Biochemist: The target is a DUF7674 domain-containing protein from Atopobiaceae.

Target sequence: MDETKLNTLLLERFPELTGQFEEYTSWQDGIETGCFLTFEDLLLPLARQALNAHDKDFLARMGDFIEELMTSDDEHAVNVATVGLIEGLKAYGNPLIRSFLGPVSLEEFDTMAY

Starting minibinder sequence: SEPLRRLRRAVDDAYKAKKVELHRLRKSGKASEERIQEVIDAVIFLRQLADALNEPIKIAFEEEKRREALQ

Folding the sequences together gives this model.
């Protein structure tokens, strides 16, 4: 799954990001912009905001999205979910996120050394 | 802005590779604290470098757009 496919999936699951995605990527490579950057700079901040606000509906979508990537057959998708999303959420330190992670995602979250 | 974007893509790729390496080292449990810190320092540096390239690229891009609008 290349950058275009992962960014397209991001916008399908989080259409509210469309405007910010265009603003962030128009001076870069558009839909081909690196997923580590778009996920870390666009999706993670919304997740942190949702954790602070206890926005359960957003957090459920976030957990489902991470589990979708973690259970894919695509190494790139798994790497982005693990290192780009789960790692950032664990470093953020709000334990509420654990309640919304699917089983594969939760196992990875709990076994990270930090 | 093409040369700057090429550089930014290379930095982005290196950042990704180093983050994946750090994850693998921590999960293995076999890497020394010194080695882990070296990789942490590289991750931090690469992210800082990527961020520092944003404004020059945006400036070059906006200038290109301004010139195109005047043609």
């Amino acid at each position: 799954m290349d950058e275009t496919k992962l960014n397209t999936l991001l916008l399908e699951r989080f259409p509210e990001l469309t405007g910010q995605f265009e603003e962030y990527t128009s001076w870069q490579d558009g839909i081909e912009t690196g997923c580590f950057l778009t996920f870390e700079d666009l999706l993670l901040p919304l997740a942190r905001q949702a954790l602070n606000a206890h926005d359960k509906d957003f957090l459920a979508r976030m957990g489902d999205f991470i589990e979708e990537l973690m259970t894919s057959d695509d190494e790139h998708a798994v790497n982005v979910a693990t290192v780009g999303l789960i790692e950032g959420l664990k470093a953020y330190g709000n334990p509420l996120i654990r309640s919304f992670l699917g089983p594969v995602s939760l196992e990875e979250f709990d076994t990270m050394a930090y | 802005s093409e040369p700057l974007r090429r550089l930014r893509r290379a930095v982005d790729d290196a950042y990704k590779a180093k983050k994946v390496e750090l994850h693998r080292l921590r999960k293995s449990g076999k890497a020394s604290e010194e080695r882990i810190q070296e990789v942490i320092d590289a991750v931090i540096f690469l992210r800082q470098l990527a961020d520092a390239l944003n404004e020059p690229i945006k400036i070059a891009f906006e200038e290109e757009k301004r010139r195109e609008a005047l043609q």

Structural biologist: All the structures and binding changes we discuss are computed predictions, not experimental observations.

Biochemist: The first candidate changes the binder's aspartate 12 to glutamate and arginine 24 to glutamine, both in helix 1. How does it fare?

Structural biologist: It ranks higher and becomes the best design so far. The longer Glu12 keeps the contact with target Leu37 and also reaches Gly34, despite lying near the target's negatively charged Glu3. Gln24 gives up a salt bridge to target Glu75, while binder Arg8 gains a hydrogen bond to target Gln28. Better packing may help, but neither mutation can be credited alone.

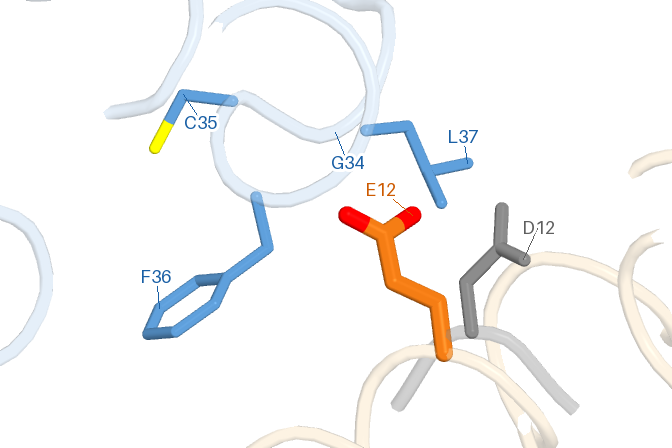
Aspartate 12 to glutamate, with the old side chain gray, the new one orange, and target residues including Gly34 and Leu37 blue. Dashes in these pictures mark polar contacts in a single prediction; only those that persist from model to model count as bonds in the text.

Biochemist: Building on that, what about arginine 26 to leucine in helix 1 and arginine 47 to methionine in helix 2?

Structural biologist: Predicted binding is far weaker. In the best design so far, Arg26 rests against target Ala113 and Tyr114, and Arg47 forms salt bridges with target Glu40 and Asp41. Removing positive charge opposite an acidic surface is plausibly costly, though the candidate cannot be placed reliably enough to tell.

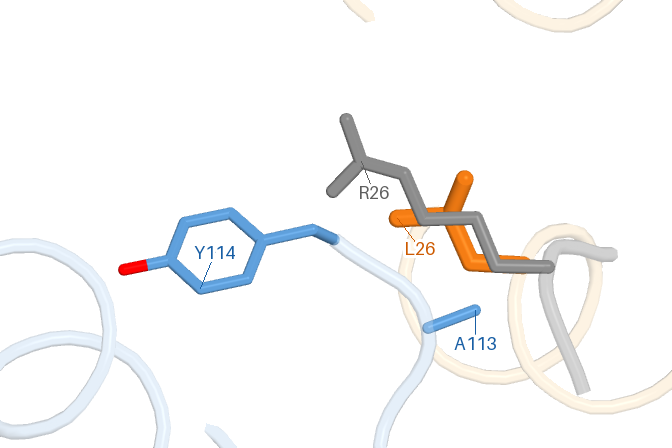
Arginine 26 to leucine, beside target Ala113 and Tyr114.

Biochemist: And arginine 9 to isoleucine with phenylalanine 61 to aspartate?

Structural biologist: The calculation strongly disfavors them. Arg9, in helix 1, pairs with target Asp29 and hydrogen bonds to the Glu32 backbone. Phe61, in helix 2, covers target Ser26 and Trp27. The new arrangement is uncertain, but isoleucine cannot supply those polar bonds, and aspartate is a poor partner for an aromatic face.

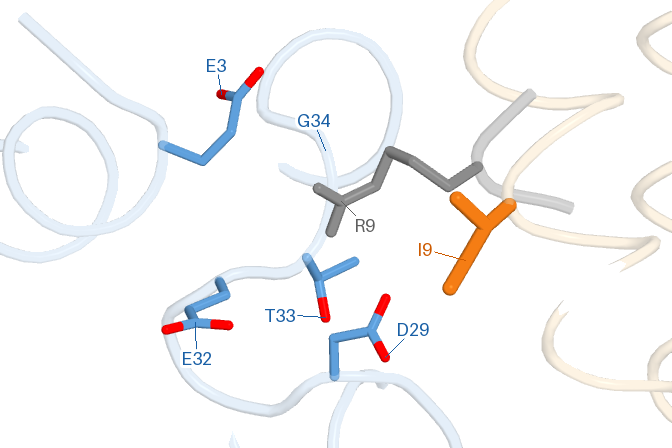
Arginine 9 to isoleucine, near target Glu3, Asp29 and Glu32.

Biochemist: What happens with leucine 22 to serine and asparagine 54 to leucine?

Structural biologist: That candidate ranks lower, and the contacts do not say why. Binder position 54, in helix 2, touches target Trp27 either way, and position 22 has no consistent target partner. Serine might destabilize helix 1, since it is a poorer helix former than leucine.

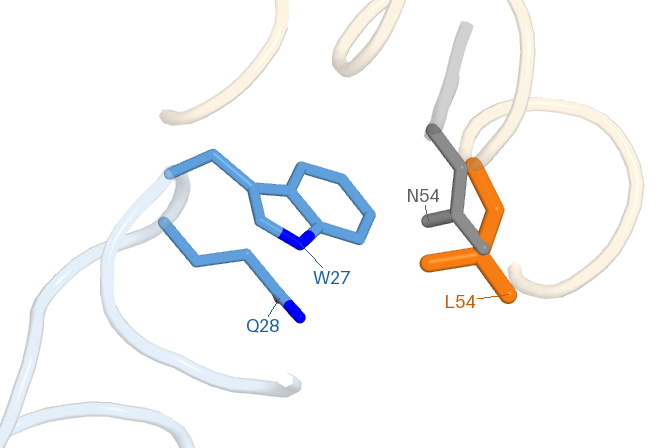
Asparagine 54 to leucine, with target Trp27 and Gln28.

Biochemist: How about arginine 8 to tyrosine and glutamate 12 to phenylalanine?

Structural biologist: They rank much lower. Arg8 had a hydrogen bond to target Gln28, and Glu12 fitted against target Gly34 and Leu37. Bulky rings one helical turn apart might crowd this patch, but no dependable binding geometry emerges to confirm it.

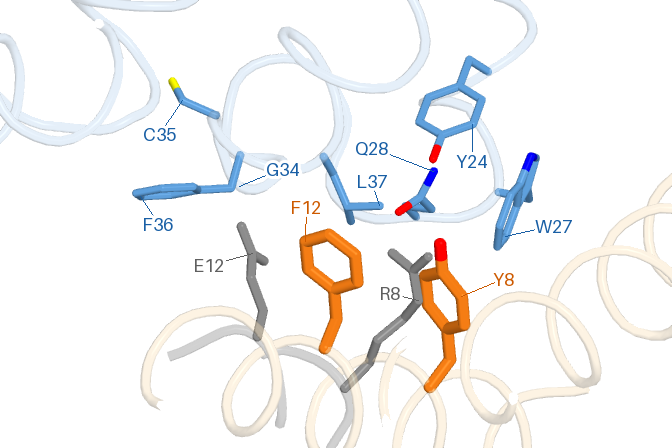
Arginine 8 to tyrosine and glutamate 12 to phenylalanine, near target Gln28, Gly34 and Leu37.

Biochemist: Next comes tyrosine 15 to phenylalanine with asparagine 54 to lysine. What is the result?

Structural biologist: Much weaker predicted binding. In helix 1, Phe15 still meets target Phe36, but it lacks tyrosine's hydroxyl and loses both the hydrogen bond and the packing with target Glu40. Lys54 stays on target Trp27 and adds a salt bridge to Asp41. This suggests that engaging Glu40 matters, although the lysine could carry its own cost.

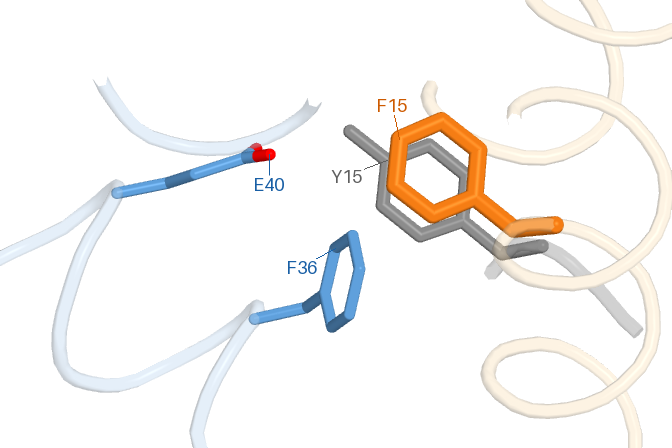
Tyrosine 15 to phenylalanine, beside target Phe36 and Glu40.

Biochemist: What about arginine 9 to asparagine and tyrosine 15 to lysine?

Structural biologist: This pair is heavily disfavored, and its placement on the target is unclear. Asparagine cannot reproduce Arg9's salt bridge with target Asp29. Lysine could in principle pair with target Glu40, but it lacks the flat ring that Tyr15 sets against target Phe36. Either loss could contribute.

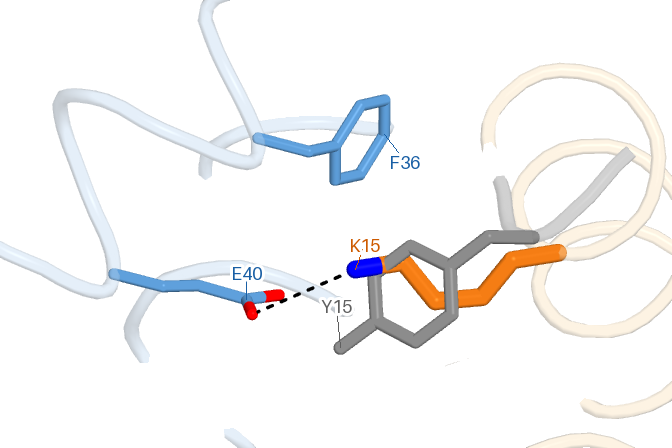
Tyrosine 15 to lysine, with target Phe36 and Glu40.

Biochemist: And histidine 23 to tyrosine together with arginine 47 to lysine?

Structural biologist: They rank lower. Like the histidine, Tyr23 in helix 1 lies against target Thr82, Val83 and Met112 and hydrogen bonds to Glu108. Lys47 keeps the salt bridge to target Asp41 but loses the one to Glu40. The cost may come from that loss or from accommodating the larger ring.

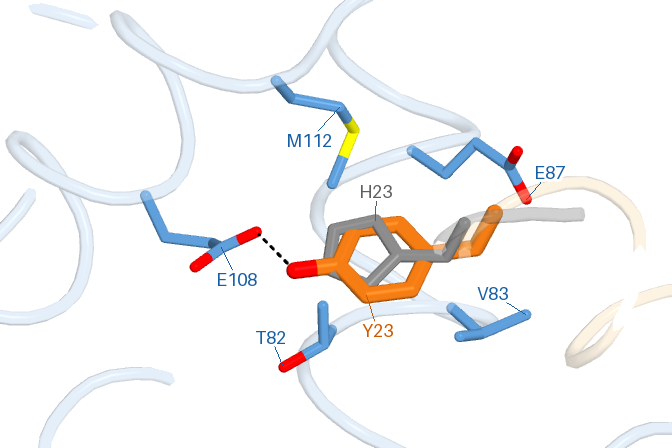
Histidine 23 to tyrosine, among target Thr82, Val83, Glu108 and Met112.

Biochemist: How do glutamate 12 to glutamine and lysine 27 to glutamate compare with the best design so far?

Structural biologist: Predicted binding is weaker. Lys27, in helix 1, forms a salt bridge with target Glu108, and Glu27 puts a negative charge beside that acid instead. Gln12 relieves the like-charge pairing with target Glu3 but loses touch with Gly34. The charge reversal seems the likelier cause.

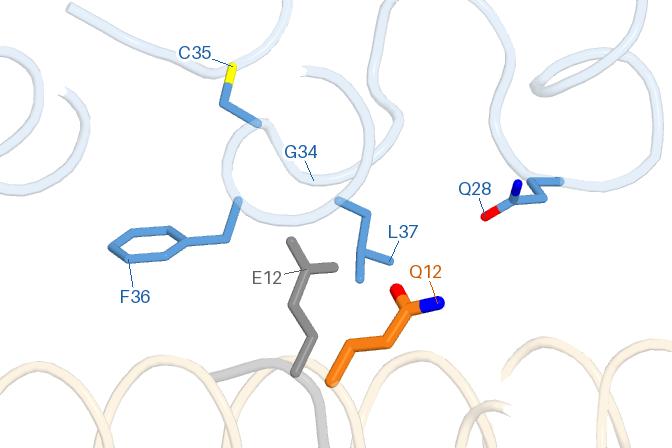
Glutamate 12 to glutamine, near target Gly34 and Leu37.

Biochemist: What follows from arginine 5 to glutamine and phenylalanine 61 to isoleucine?

Structural biologist: The calculation disfavors them. Arg5, early in helix 1, lies along target Gln28 and pairs with Asp29, whereas Gln5 only grazes target Trp27. Ile61 keeps Trp27 but loses target Ser26. Gains elsewhere, including a salt bridge from binder Lys16 to target Glu3, apparently do not compensate.

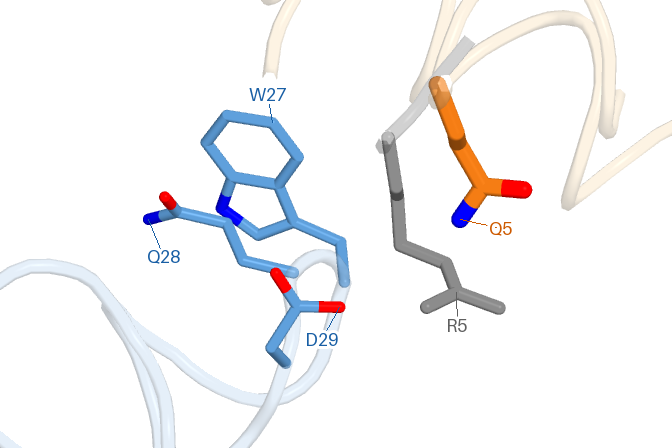
Arginine 5 to glutamine, beside target Trp27, Gln28 and Asp29.

Biochemist: And asparagine 54 to alanine with phenylalanine 61 to valine?

Structural biologist: The ranking is about the same, so the best design so far stays. Both smaller side chains still reach target Trp27, and binder Arg8 joins them, while the contact with target Ser26 disappears. This patch seems to tolerate smaller nonpolar residues.

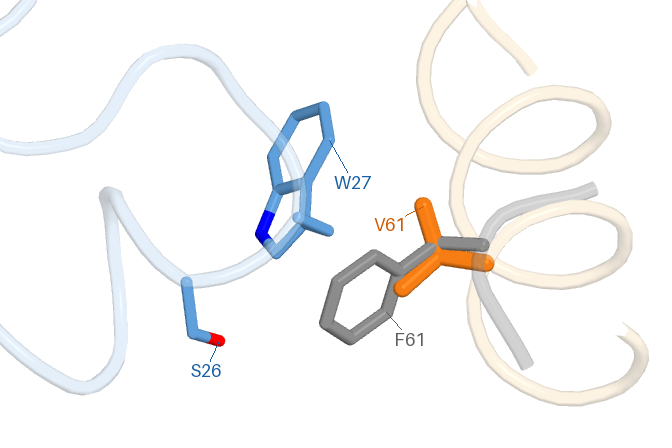
Phenylalanine 61 to valine, with target Ser26 and Trp27.

Biochemist: Where does arginine 9 to threonine plus arginine 26 to alanine land?

Structural biologist: Lower in the ranking. Thr9 only brushes target Asp29, losing the salt bridge and the hydrogen bond to the Glu32 backbone. Ala26 scarcely reaches target Ala113 and Tyr114, where the arginine rested. Both replacements are shorter and uncharged, so reach and charge may each matter.

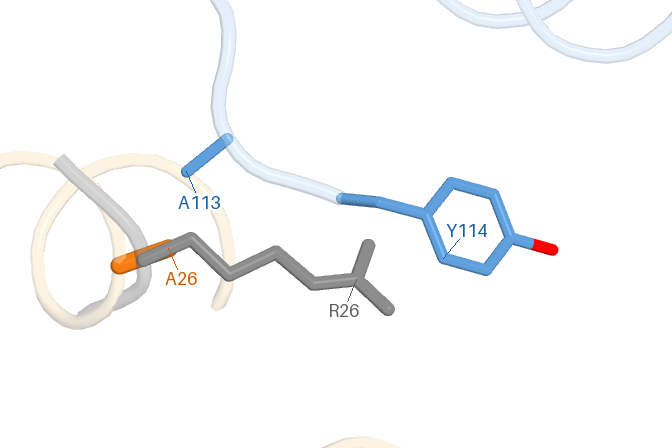
Arginine 26 to alanine, near target Ala113 and Tyr114.

Biochemist: What about arginine 8 to threonine with arginine 26 to leucine?

Structural biologist: Predicted binding is far weaker. Thr8 loses the hydrogen bond to target Gln28, and Leu26 keeps target Ala113 but not Tyr114. Binder Ile57 also comes off target Trp27. Both candidates containing Leu26 rank far lower, which casts suspicion on it, although each removes another arginine too.

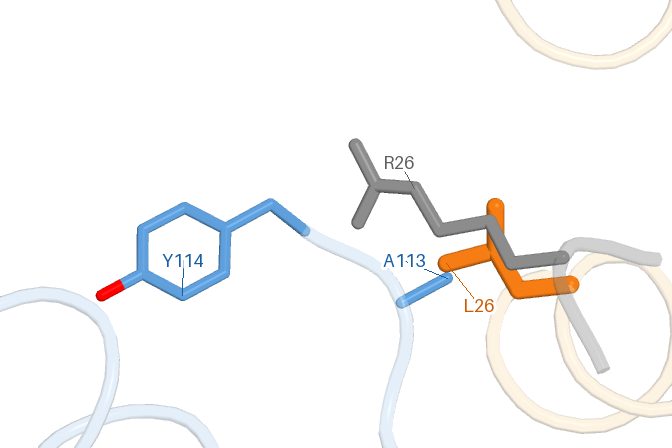
Arginine 26 to leucine, with target Ala113 and Tyr114.

Biochemist: How about tyrosine 15 to arginine and lysine 16 to leucine?

Structural biologist: The calculation favors this candidate, making it the best design so far. Arg15 stays against target Phe36 and replaces tyrosine's hydrogen bond to Glu40 with a salt bridge. Its flat, charged end may suit both partners in a way that phenylalanine and lysine do not. Leu16 keeps the Phe36 contact and adds target Val80, a natural match for a hydrophobic side chain. Elsewhere, binder Val20 gains target Val83, while binder Arg47 loses its salt bridge to target Asp41. Either mutation, or both, could drive the gain.

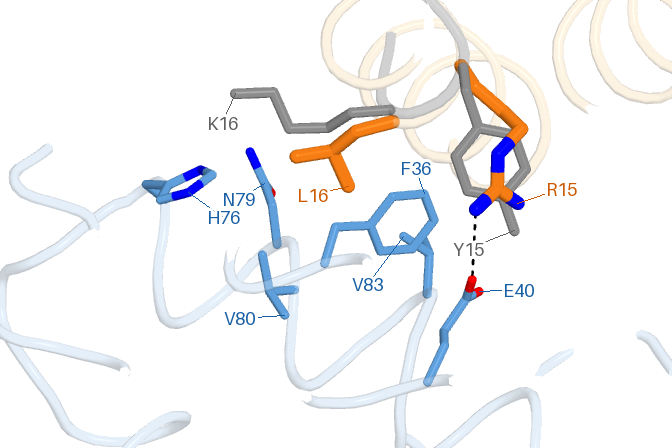
Tyrosine 15 to arginine and lysine 16 to leucine, near target Phe36, Glu40 and Val80.

Biochemist: From that design, what do arginine 5 to histidine and phenylalanine 61 to aspartate do?

Structural biologist: The candidate ranks far lower, with no trustworthy model of the complex. Histidine is shorter and mostly neutral, so it probably cannot maintain Arg5's bonds to target Asp29 and the Gln28 backbone. Asp61 again accompanies a large drop, consistent with target Trp27 preferring a nonpolar partner there.

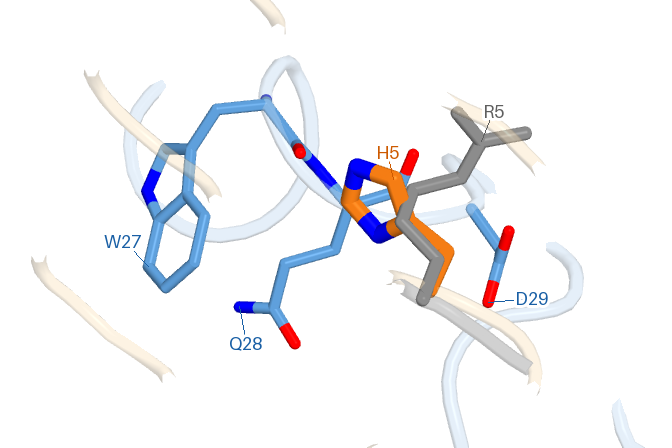
Arginine 5 to histidine, laid onto the earlier design's pose beside target Trp27, Gln28 and Asp29.

Biochemist: And histidine 23 to asparagine with asparagine 54 to isoleucine?

Structural biologist: Predicted binding is stronger, and both mutations are kept. Asn23 retains the hydrogen bond to target Glu108 while giving up histidine's contacts with Thr82, Val83 and Met112. Ile54 meets target Trp27, as asparagine did. The contacts alone do not explain the gain. Isoleucine may suit the tryptophan ring better, but the candidates with leucine or alanine here did not improve, and each had a second mutation.

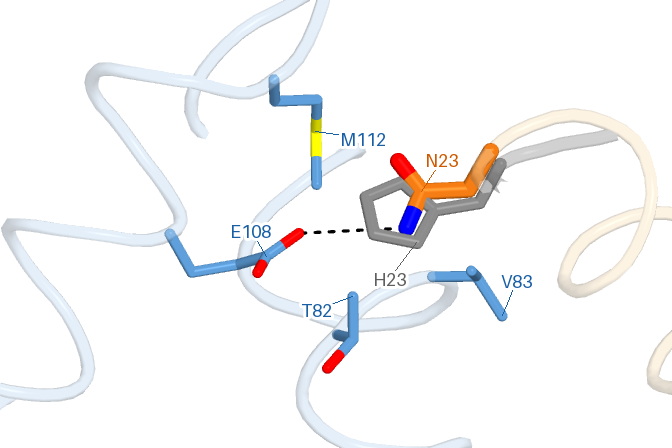
Histidine 23 to asparagine, among target Thr82, Val83, Glu108 and Met112.

Biochemist: Which design is best overall?

Structural biologist: That one, carrying Glu12, Arg15, Leu16, Asn23, Gln24 and Ile54. It ranks far higher than the start, and its interface is predicted with confidence.

Final sequence: SEPLRRLRRAVEDARLAKKVELNQLRKSGKASEERIQEVIDAVIFLRQLADALIEPIKIAFEEEKRREALQ

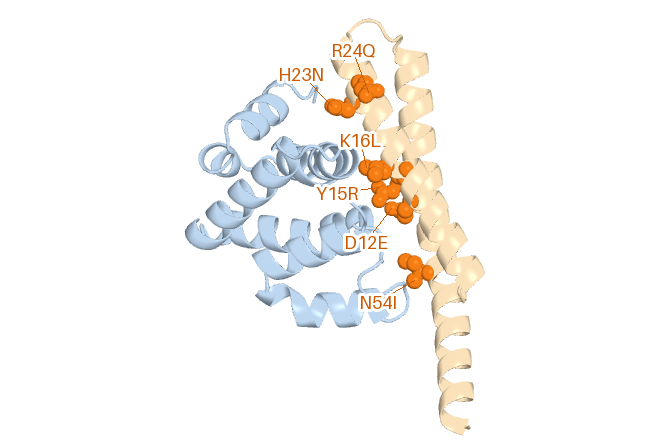
The whole final complex, with the target pale blue, the binder pale orange, and side chains that differ from the start as orange spheres.

Biochemist: So what does this target want from a binder?

Structural biologist: The predictions favor a helix 1 that offers long, positive side chains to the target's acids. In the final model, binder Arg5 pairs with target Asp29, Arg9 with Glu3, Arg15 with Glu40, Lys19 with Glu87, and Lys27 with Glu108. Binder Arg8, Asn23 and Arg26 add hydrogen bonds to target Gln28, Glu108 and Tyr114, respectively.

They also favor nonpolar packing. Binder Leu16 and Val20 cover the target patch around Phe36, Val80 and Val83, and binder Glu12 leans on target Leu37 despite nearby negative charge. On helix 2, Ile54, Ile57, Lys58 and Phe61 gather around target Trp27, with smaller nonpolar residues apparently tolerated at 54 and 61 together.

Because the mutations come in pairs, the warnings are inferences. The predictions argue against shortening or neutralizing the binder's interface arginines, placing an acid at position 27 or 61, and leaving position 15 unable to engage both Phe36 and Glu40 on the target.